# Reading a nanobody interface on a DNA polymerase beta domain-containing protein

The target is a region of a bacterial protein that contains a DNA polymerase beta domain.

Target sequence: MKTFNEIKKRLSEQKPILLKKYKVNRLGIFGSYVRGDQHQSSDLDVLIDYEDAPSLITLIELEYYLSEIVGVKVDLVTNKGIKPQLKDSIIKEVVYV

The site is mostly helical. Its main stretch runs from target Leu56 to Ile69, mixing aliphatic side chains with tyrosines and glutamates. Target Arg10, Ile17, Lys21 and Tyr22 also contribute, as do the strand residues Leu76 and Thr78.

Starting nanobody: QVQLQESGGGLVAAGGSLRLSCAASGNVSSINGVGWYRQAPGKERELVASIYSLGLINYADSVKGRFTISRDNAKNTVYLAMASLKPEDTAVYYCAAMVFTLRGDSPGGATATTYWGQGTQVTVSS

Predicted structure:
Amino acid sequence: MKTFNEIKKRLSEQKPILLKKYKVNRLGIFGSYVRGDQHQSSDLDVLIDYEDAPSLITLIELEYYLSEIVGVKVDLVTNKGIKPQLKDSIIKEVVYV
Amino acid sequence: QVQLQESGGGLVAAGGSLRLSCAASGNVSSINGVGWYRQAPGKERELVASIYSLGLINYADSVKGRFTISRDNAKNTVYLAMASLKPEDTAVYYCAAMVFTLRGDSPGGATATTYWGQGTQVTVSS
């Protein structure tokens, strides 16, 4: 099982290809992994920022790809996908990689 | 529906090479990603390599630098070129295709269906 620091390292290594192929200009982690209260079955919450909005199919492929890279199920969230009542708490806790 | 047929397995000496093929038929335009998995006796099935329709490729750490995944879209076939084979690479290798289905207009309305091939045996002798 990968540590949080290894997960961060593996995600950070993906930044160049995500920018080049998917126009993703920032990548962050939030939720239980950042707070330290994750369980073995917890998804990894990943926030992406982009210049041009990706298609839904692109986001699904990216979610599957990142899950393979980090070894846990990734729950990919975009800026537009943040529920308004959660926005402040997510922005305050996000750790950009 | 998608059907997958693996081929190219067999017995090979350590240090040798093999190329596995995964031929897809049926609704092949719907395939979003293809992965090679392997399962050795008494072990869980593990991802070996994957290739996504938009160009992302991943390899398991244990095969990086030795295995290469590639795609021929004209033949609807994905290949796994295996070099520098070791006895620990002995396993049944399975091809898997992922098809994403969009349902409704919600981001959470997509589902993934995985279609599996029947597997091909790779045996690496010492």

Both chains are numbered sequentially, without an antibody numbering scheme. All structures and binding effects here are computed predictions, not experimental observations. Each design adds mutations to the nanobody baseline, the best design so far, and is compared with it.

## Tyr52Val/Asn58His

In CDR2, Tyr52 lies against target Glu61, Tyr64, Tyr65 and Glu68 and hydrogen-bonds to Glu68, while Asn58 contacts target Tyr65 and Ile69. What happens with valine and histidine there?

Result: Predicted binding is much weaker, and the model cannot place the nanobody reliably. Valine lacks tyrosine's reach and hydroxyl, a plausible cause, though histidine may contribute.

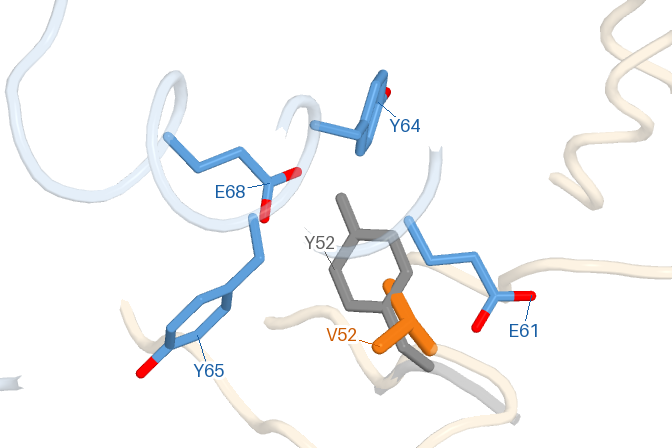
Tyr52Val beside target Glu61, Tyr64, Tyr65 and Glu68, with the old side chain gray, the new one orange and target residues blue. Dashes in these pictures mark polar contacts in a single prediction; only those that persist from model to model count as bonds in the text.

## Leu54Gln/Leu56Ile

CDR2's Leu54 touches target Tyr22, Thr58 and Glu61, and its neighbor Leu56 touches target Ile17, Tyr22 and Tyr65. How do an amide and a differently branched side chain compare?

Result: Predicted affinity decreases. Gln54 hydrogen-bonds to target Thr58 but leaves Tyr22, and Ile56 trades target Ile17 for Glu61 and Leu62. Binder Asn58 gains a hydrogen bond to target Glu68 and loses Ile69. The lost nonpolar contacts may outweigh the gains.

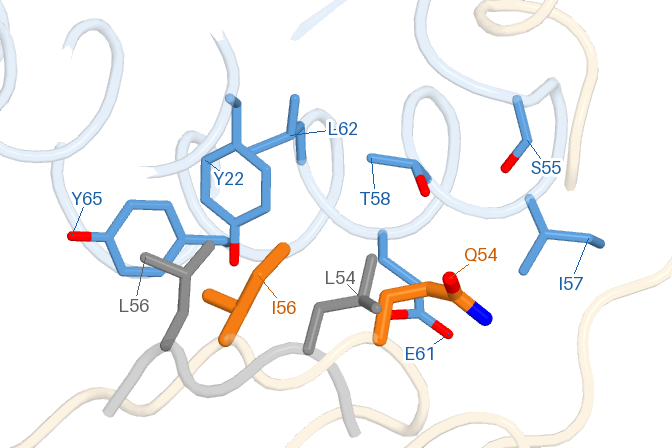
Leu54Gln/Leu56Ile near target Tyr22, Thr58, Glu61, Leu62 and Tyr65.

## Ser50Lys/Leu56Lys

Ser50 of CDR2 hydrogen-bonds to target Glu68, and binder Leu56 rests on target Ile17, Tyr22 and Tyr65. What does lysine do at both positions?

Result: The design comes out far behind in the prediction, with no dependable binding arrangement. Lys50 may be too long for serine's place, and Lys56 would bring charge into a hydrophobic patch.

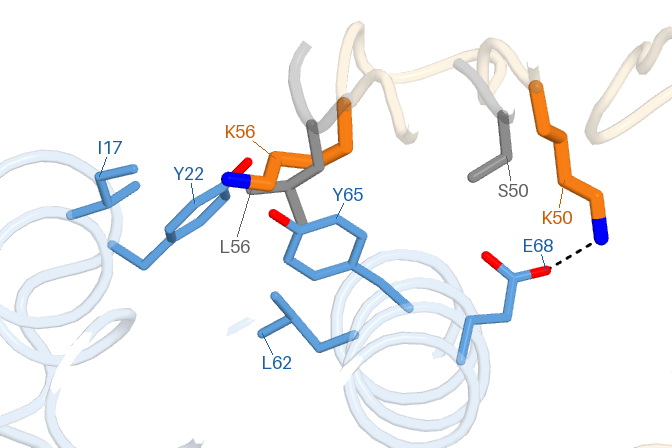
Ser50Lys/Leu56Lys with target Ile17, Tyr22, Leu62, Tyr65 and Glu68.

## Gly55Ser/Ile57Thr

In CDR2, Gly55 only grazes target Lys21, and Ile57 grazes target Tyr65. Do small polar residues here make a difference?

Result: Predicted binding is reduced. Both positions stay peripheral, but binder Leu54 loses target Thr58 and Glu61 and forms a backbone hydrogen bond to Lys21 instead. The loop seems to shift.

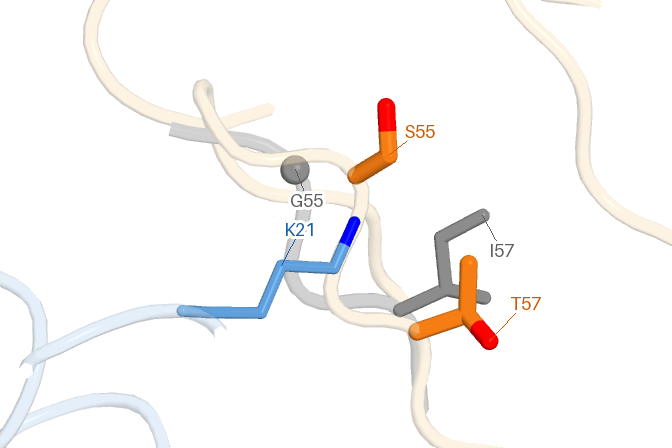
Gly55Ser/Ile57Thr near target Lys21.

## Tyr52Trp/Gly55Ala

Binder Tyr52 spans target Glu61, Tyr64, Tyr65 and Glu68, while Gly55 skims Lys21. How do a larger ring and an added methyl fare?

Result: Predicted binding is essentially unchanged, so the baseline stays. Trp52 keeps the same contacts, including the hydrogen bond to target Glu68, which its ring NH can donate. Ala55 remains marginal.

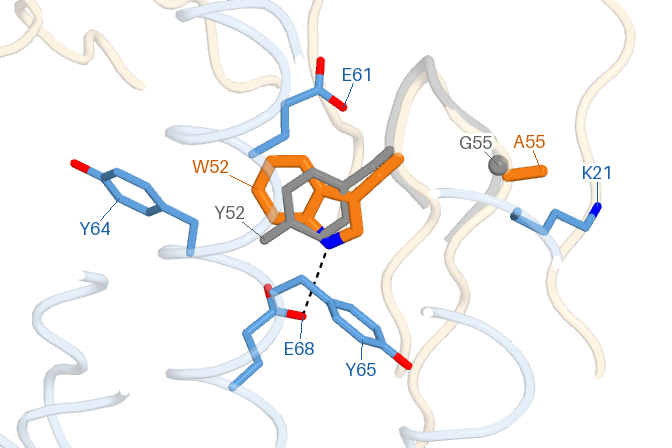
Tyr52Trp/Gly55Ala with target Lys21, Glu61, Tyr64, Tyr65 and Glu68.

## Leu56Tyr/Ile57His

Binder Leu56 sits among target Ile17, Tyr22 and Tyr65, and binder Ile57 brushes Tyr65. What follows when both become aromatic?

Result: Predicted affinity decreases sharply, and the nanobody's position becomes uncertain. Tyrosine may crowd the space leucine fills, although the histidine's effect cannot be separated out.

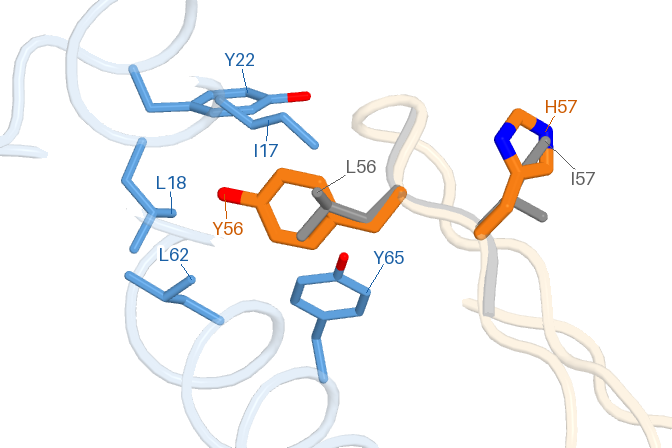
Leu56Tyr/Ile57His near target Ile17, Leu18, Tyr22, Leu62 and Tyr65.

## Asn58Arg/Leu102Ile

Binder Asn58 contacts target Tyr65 and Ile69, and Leu102 in CDR3 contacts target Leu56 and Ile57. What do arginine and isoleucine bring?

Result: Predicted binding is far weaker, and no convincing complex emerges. The long, charged arginine is the more drastic change and may not fit asparagine's space.

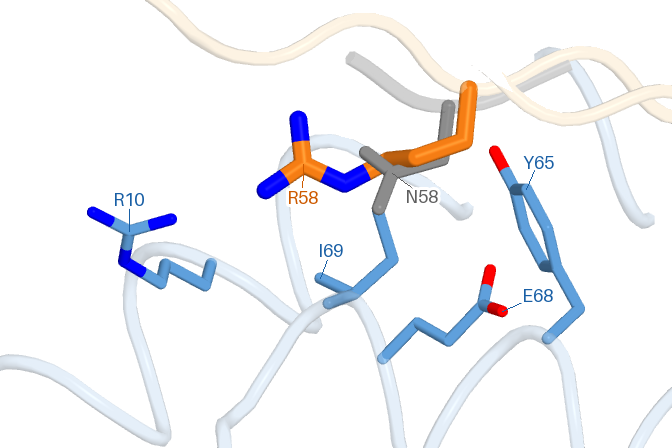
Asn58Arg with target Arg10, Tyr65, Glu68 and Ile69.

## Asn32Asp/Tyr52Arg

Asn32 in CDR1 lightly touches target Ile57 and Glu61, while binder Tyr52 covers target Glu61, Tyr64, Tyr65 and Glu68. How does the interface respond to charges here?

Result: This pair falls far behind in the prediction, without a reliable docking. Arginine could pair with a glutamate but may not replace the ring's packing, and Asp32 may repel target Glu61.

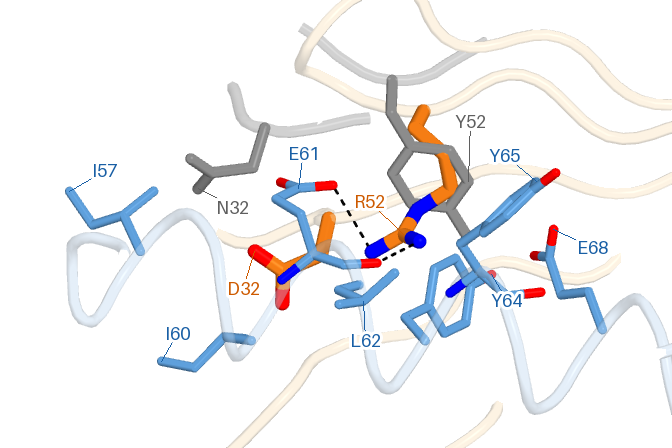
Asn32Asp/Tyr52Arg near target Ile57, Glu61, Tyr64, Tyr65 and Glu68.

## Leu54Ser/Pro107Ile

Binder Leu54 contacts target Tyr22, Thr58 and Glu61, and Pro107 in CDR3 just reaches target Leu56. What comes of serine and isoleucine in their places?

Result: Predicted affinity increases, and this design becomes the baseline. Ser54 hydrogen-bonds to target Tyr22 and Glu61, with backbone bonds to Lys21 and Glu61. Ile107 reaches the hydrophobic target Leu59 and Leu76. Either the polar network or the added packing could explain the gain.

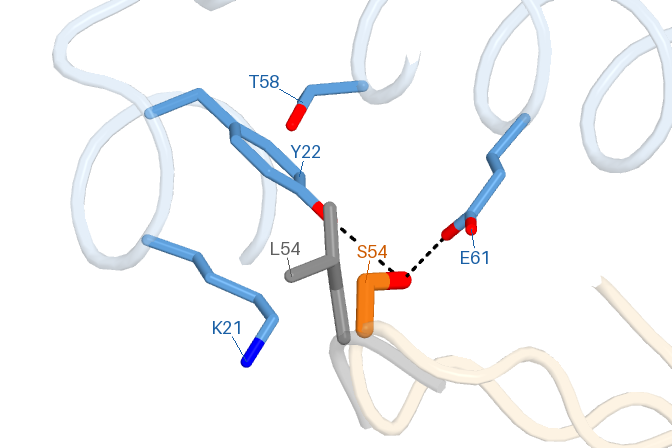
Leu54Ser with target Lys21, Tyr22, Thr58 and Glu61.

## Tyr52Phe/Thr113Ile

Binder Tyr52 hydrogen-bonds to target Glu68, whereas Thr113 in CDR3 has no lasting contact. What if both lose their hydroxyls?

Result: Predicted binding is weaker. Phe52 keeps the ring contacts but cannot form the hydrogen bond, a likely cost. Ile113 stays off the target, and binder Met98 loses target Tyr64.

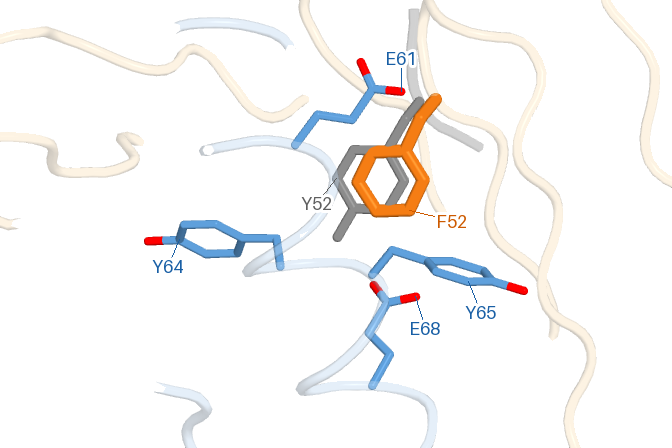
Tyr52Phe among target Glu61, Tyr64, Tyr65 and Glu68.

## Tyr52Phe/Asp105Asn

Binder Tyr52, bonded to target Glu68, now changes alongside CDR3's Asp105, which grazes target Leu56. How does this pairing do?

Result: It comes out behind in the prediction. Asn105 remains peripheral and binder Leu102 gains target Ile60, but the bond to Glu68 and binder Met98's contact with target Tyr64 disappear again. The shared phenylalanine is the likelier cause.

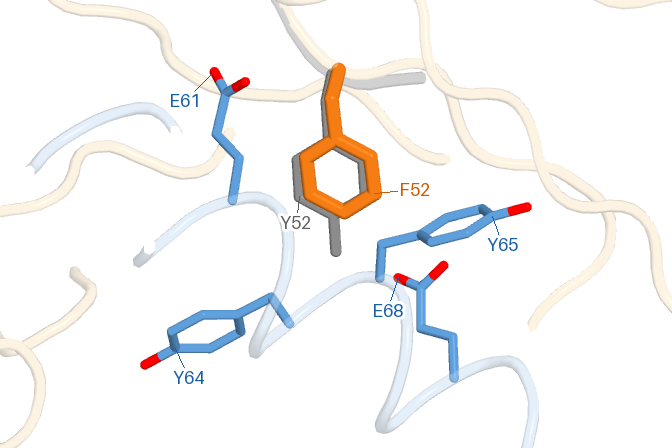
Tyr52Phe facing target Glu61, Tyr64, Tyr65 and Glu68.

## Ser54Arg/Gly104Asp

Binder Ser54 hydrogen-bonds to target Lys21, Tyr22 and Glu61, and Gly104 in CDR3 skims target Leu56. What is the effect of larger, charged residues?

Result: Predicted binding is greatly reduced. Arg54 contacts target Thr58 and Glu61 but gives up Lys21 and Tyr22. Asp104 makes no stable contact, and binder Ile107 loses target Leu76. Both loops appear to be disturbed.

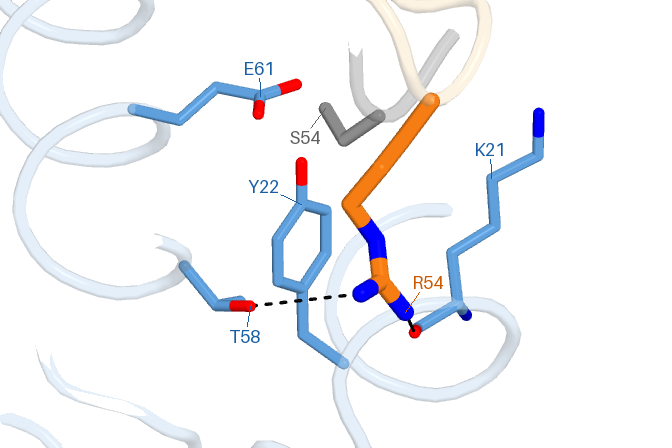
Ser54Arg with target Lys21, Tyr22, Thr58 and Glu61.

## Asn58Arg/Ala112Leu

Binder Asn58 meets target Tyr65 and Ile69, and Ala112 in CDR3 rests on target Tyr64. What happens when both grow?

Result: Predicted affinity drops steeply, and the model finds no trustworthy placement. This echoes the earlier Arg58 design, suggesting a poor fit there, though Leu112 could also crowd target Tyr64.

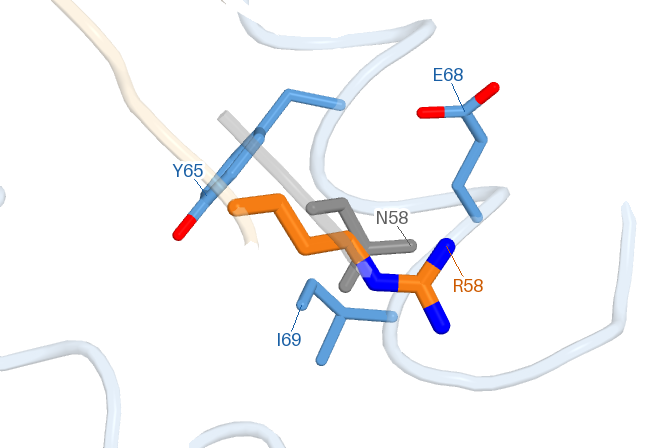
Asn58Arg beside target Tyr65, Glu68 and Ile69.

## Ser50Asn/Leu102Ile

Binder Ser50 bonds to target Glu68, and binder Leu102 lies on target Leu56 and Ile57. How do these conservative mutations compare?

Result: Predicted binding is weaker. Asn50 keeps the hydrogen bond, Ile102 adds target Ile60, and binder Ile107 adds target Glu63. The contacts do not explain the decline.

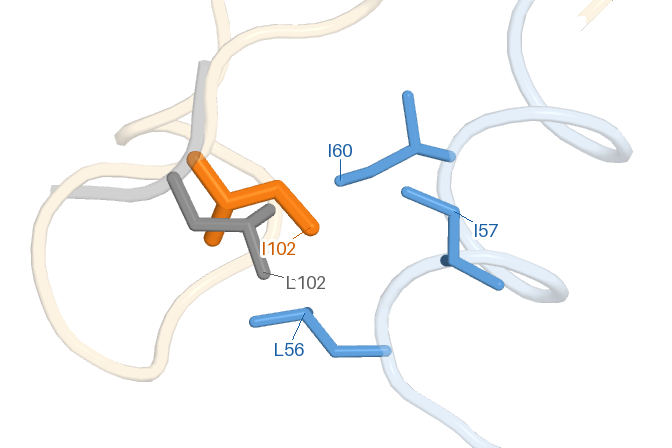
Leu102Ile with target Leu56, Ile57 and Ile60.

## Tyr52Phe/Ile107Phe

Binder Tyr52 bonds to target Glu68, and Ile107 contacts target Leu59 and Leu76. What does phenylalanine do at both?

Result: Predicted affinity decreases. Phe107 adds target Ile60 and Glu63, while Phe52 again lacks the bond to Glu68. Every Phe52 design falls behind in the prediction, so Phe107 itself may be harmless.

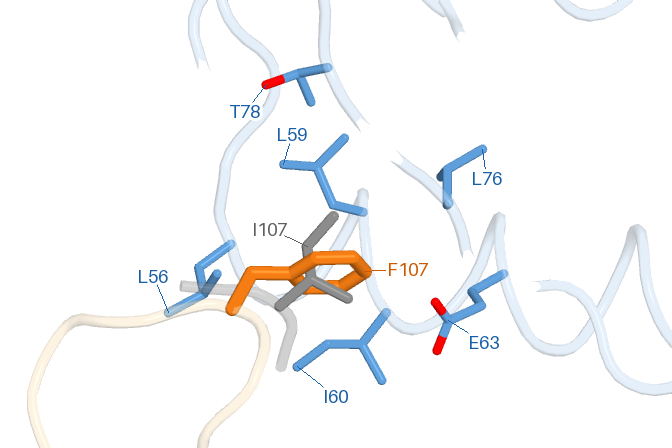
Ile107Phe near target Leu59, Ile60, Glu63 and Leu76.

## Ser50Ala/Gly104Ser

Binder Ser50 donates a hydrogen bond to target Glu68, and Gly104 brushes target Leu56. What if the first loses a hydroxyl and the second gains one?

Result: Predicted binding is much weaker, with no well-defined complex. Alanine cannot make the side-chain bond to target Glu68, and replacing glycine may restrict CDR3's shape. Either could be responsible.

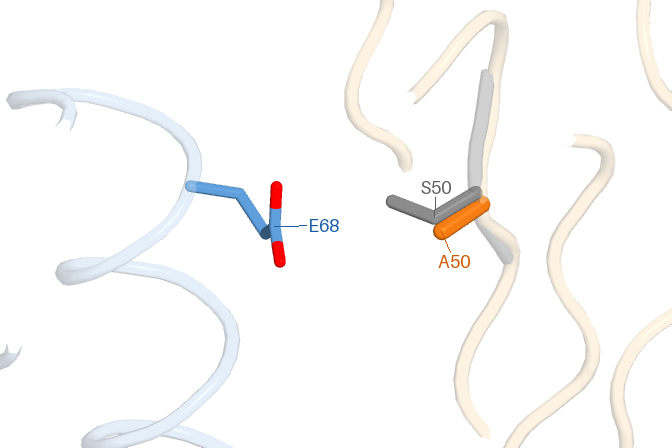
Ser50Ala beside target Glu68.

## Asn32Val/Asn58Val

Binder Asn32 grazes target Ile57 and Glu61, and Asn58 contacts target Tyr65 and Ile69. How does valine serve in both places?

Result: The design lands far behind in the prediction. Val32 stays marginal, while Val58 adds target Glu68. Binder Tyr37 also bonds to Glu68, and binder Leu56 reaches target Lys21. However, binder Tyr52 loses its packing against Glu68, and Phe100 loses target Glu61 and Tyr64. Unseating these aromatic residues probably outweighs the gains.

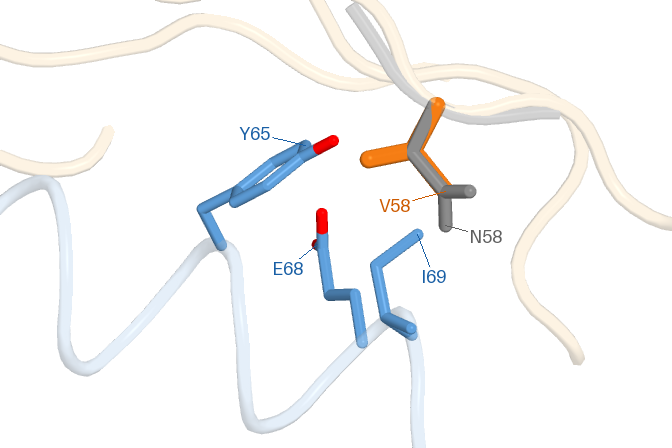
Asn58Val with target Tyr65, Glu68 and Ile69.

## Met98Lys/Ser106Thr

In CDR3, Met98 lies against target Tyr64, and Ser106 skims target Leu56. What do lysine and threonine change?

Result: Predicted binding is improved, making this the baseline. Lys98 keeps target Tyr64, Thr106 remains peripheral, and binder Ser54 now also packs against target Tyr22. A positive charge may suit this glutamate-rich helix, but no salt bridge from Lys98 appears, so the cause is uncertain.

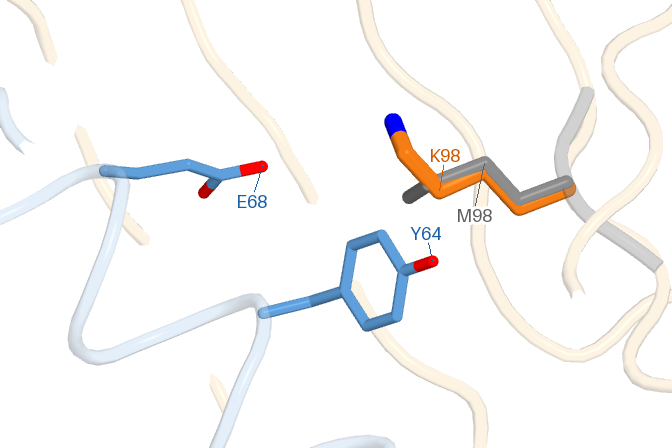
Met98Lys near target Tyr64 and Glu68.

## The best design

The best design carries Leu54Ser/Met98Lys/Ser106Thr/Pro107Ile. Its predicted binding is much stronger than the starting nanobody's, and the modelled interface has moderate confidence.

Final sequence: QVQLQESGGGLVAAGGSLRLSCAASGNVSSINGVGWYRQAPGKERELVASIYSSGLINYADSVKGRFTISRDNAKNTVYLAMASLKPEDTAVYYCAAKVFTLRGDTIGGATATTYWGQGTQVTVSS

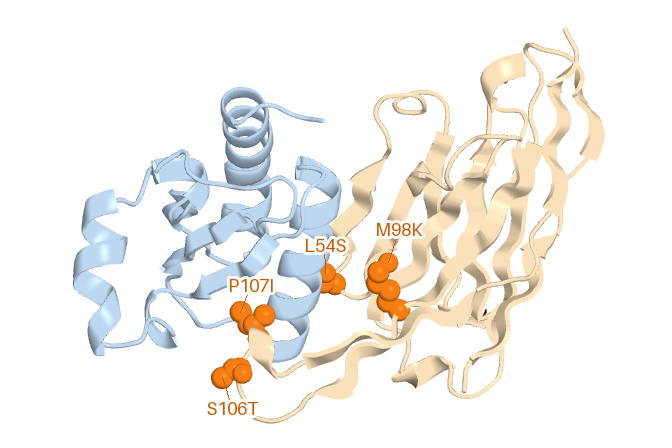
The final complex, with the target pale blue, the binder pale orange and side chains that differ from the start as orange spheres.

## What this target wants from a binder

In CDR2, the predictions favor an aromatic hydrogen-bond donor at binder position 52, tyrosine or tryptophan, covering target Tyr64 and Tyr65 and bonding to Glu68. Small polar residues complete the network: binder Ser50 reaches target Glu68, Ser53 reaches Glu61, and Ser54 links Lys21, Tyr22 and Glu61. Leucine at binder position 56 and asparagine at 58 are favored beside target Tyr65.

In CDR3, the predictions favor hydrophobic coverage: binder Phe100 over target Ile57, Ile60, Glu61 and Tyr64, Leu102 on target Leu56 and Ile57, and Ile107 on target Leu59 and Leu76. Binder Lys98 and Ala112 also meet target Tyr64. In the framework, Leu47 contacts target Glu68 and Asp61 forms a salt bridge with target Arg10, though neither is varied.

The predictions disfavor losing the donor at binder position 50 or 52, placing long charged residues at 50, 52, 54, 56 or 58, and replacing Gly104. Because the mutations come in pairs, each of these preferences is an inference, and extra contacts alone do not ensure stronger predicted binding.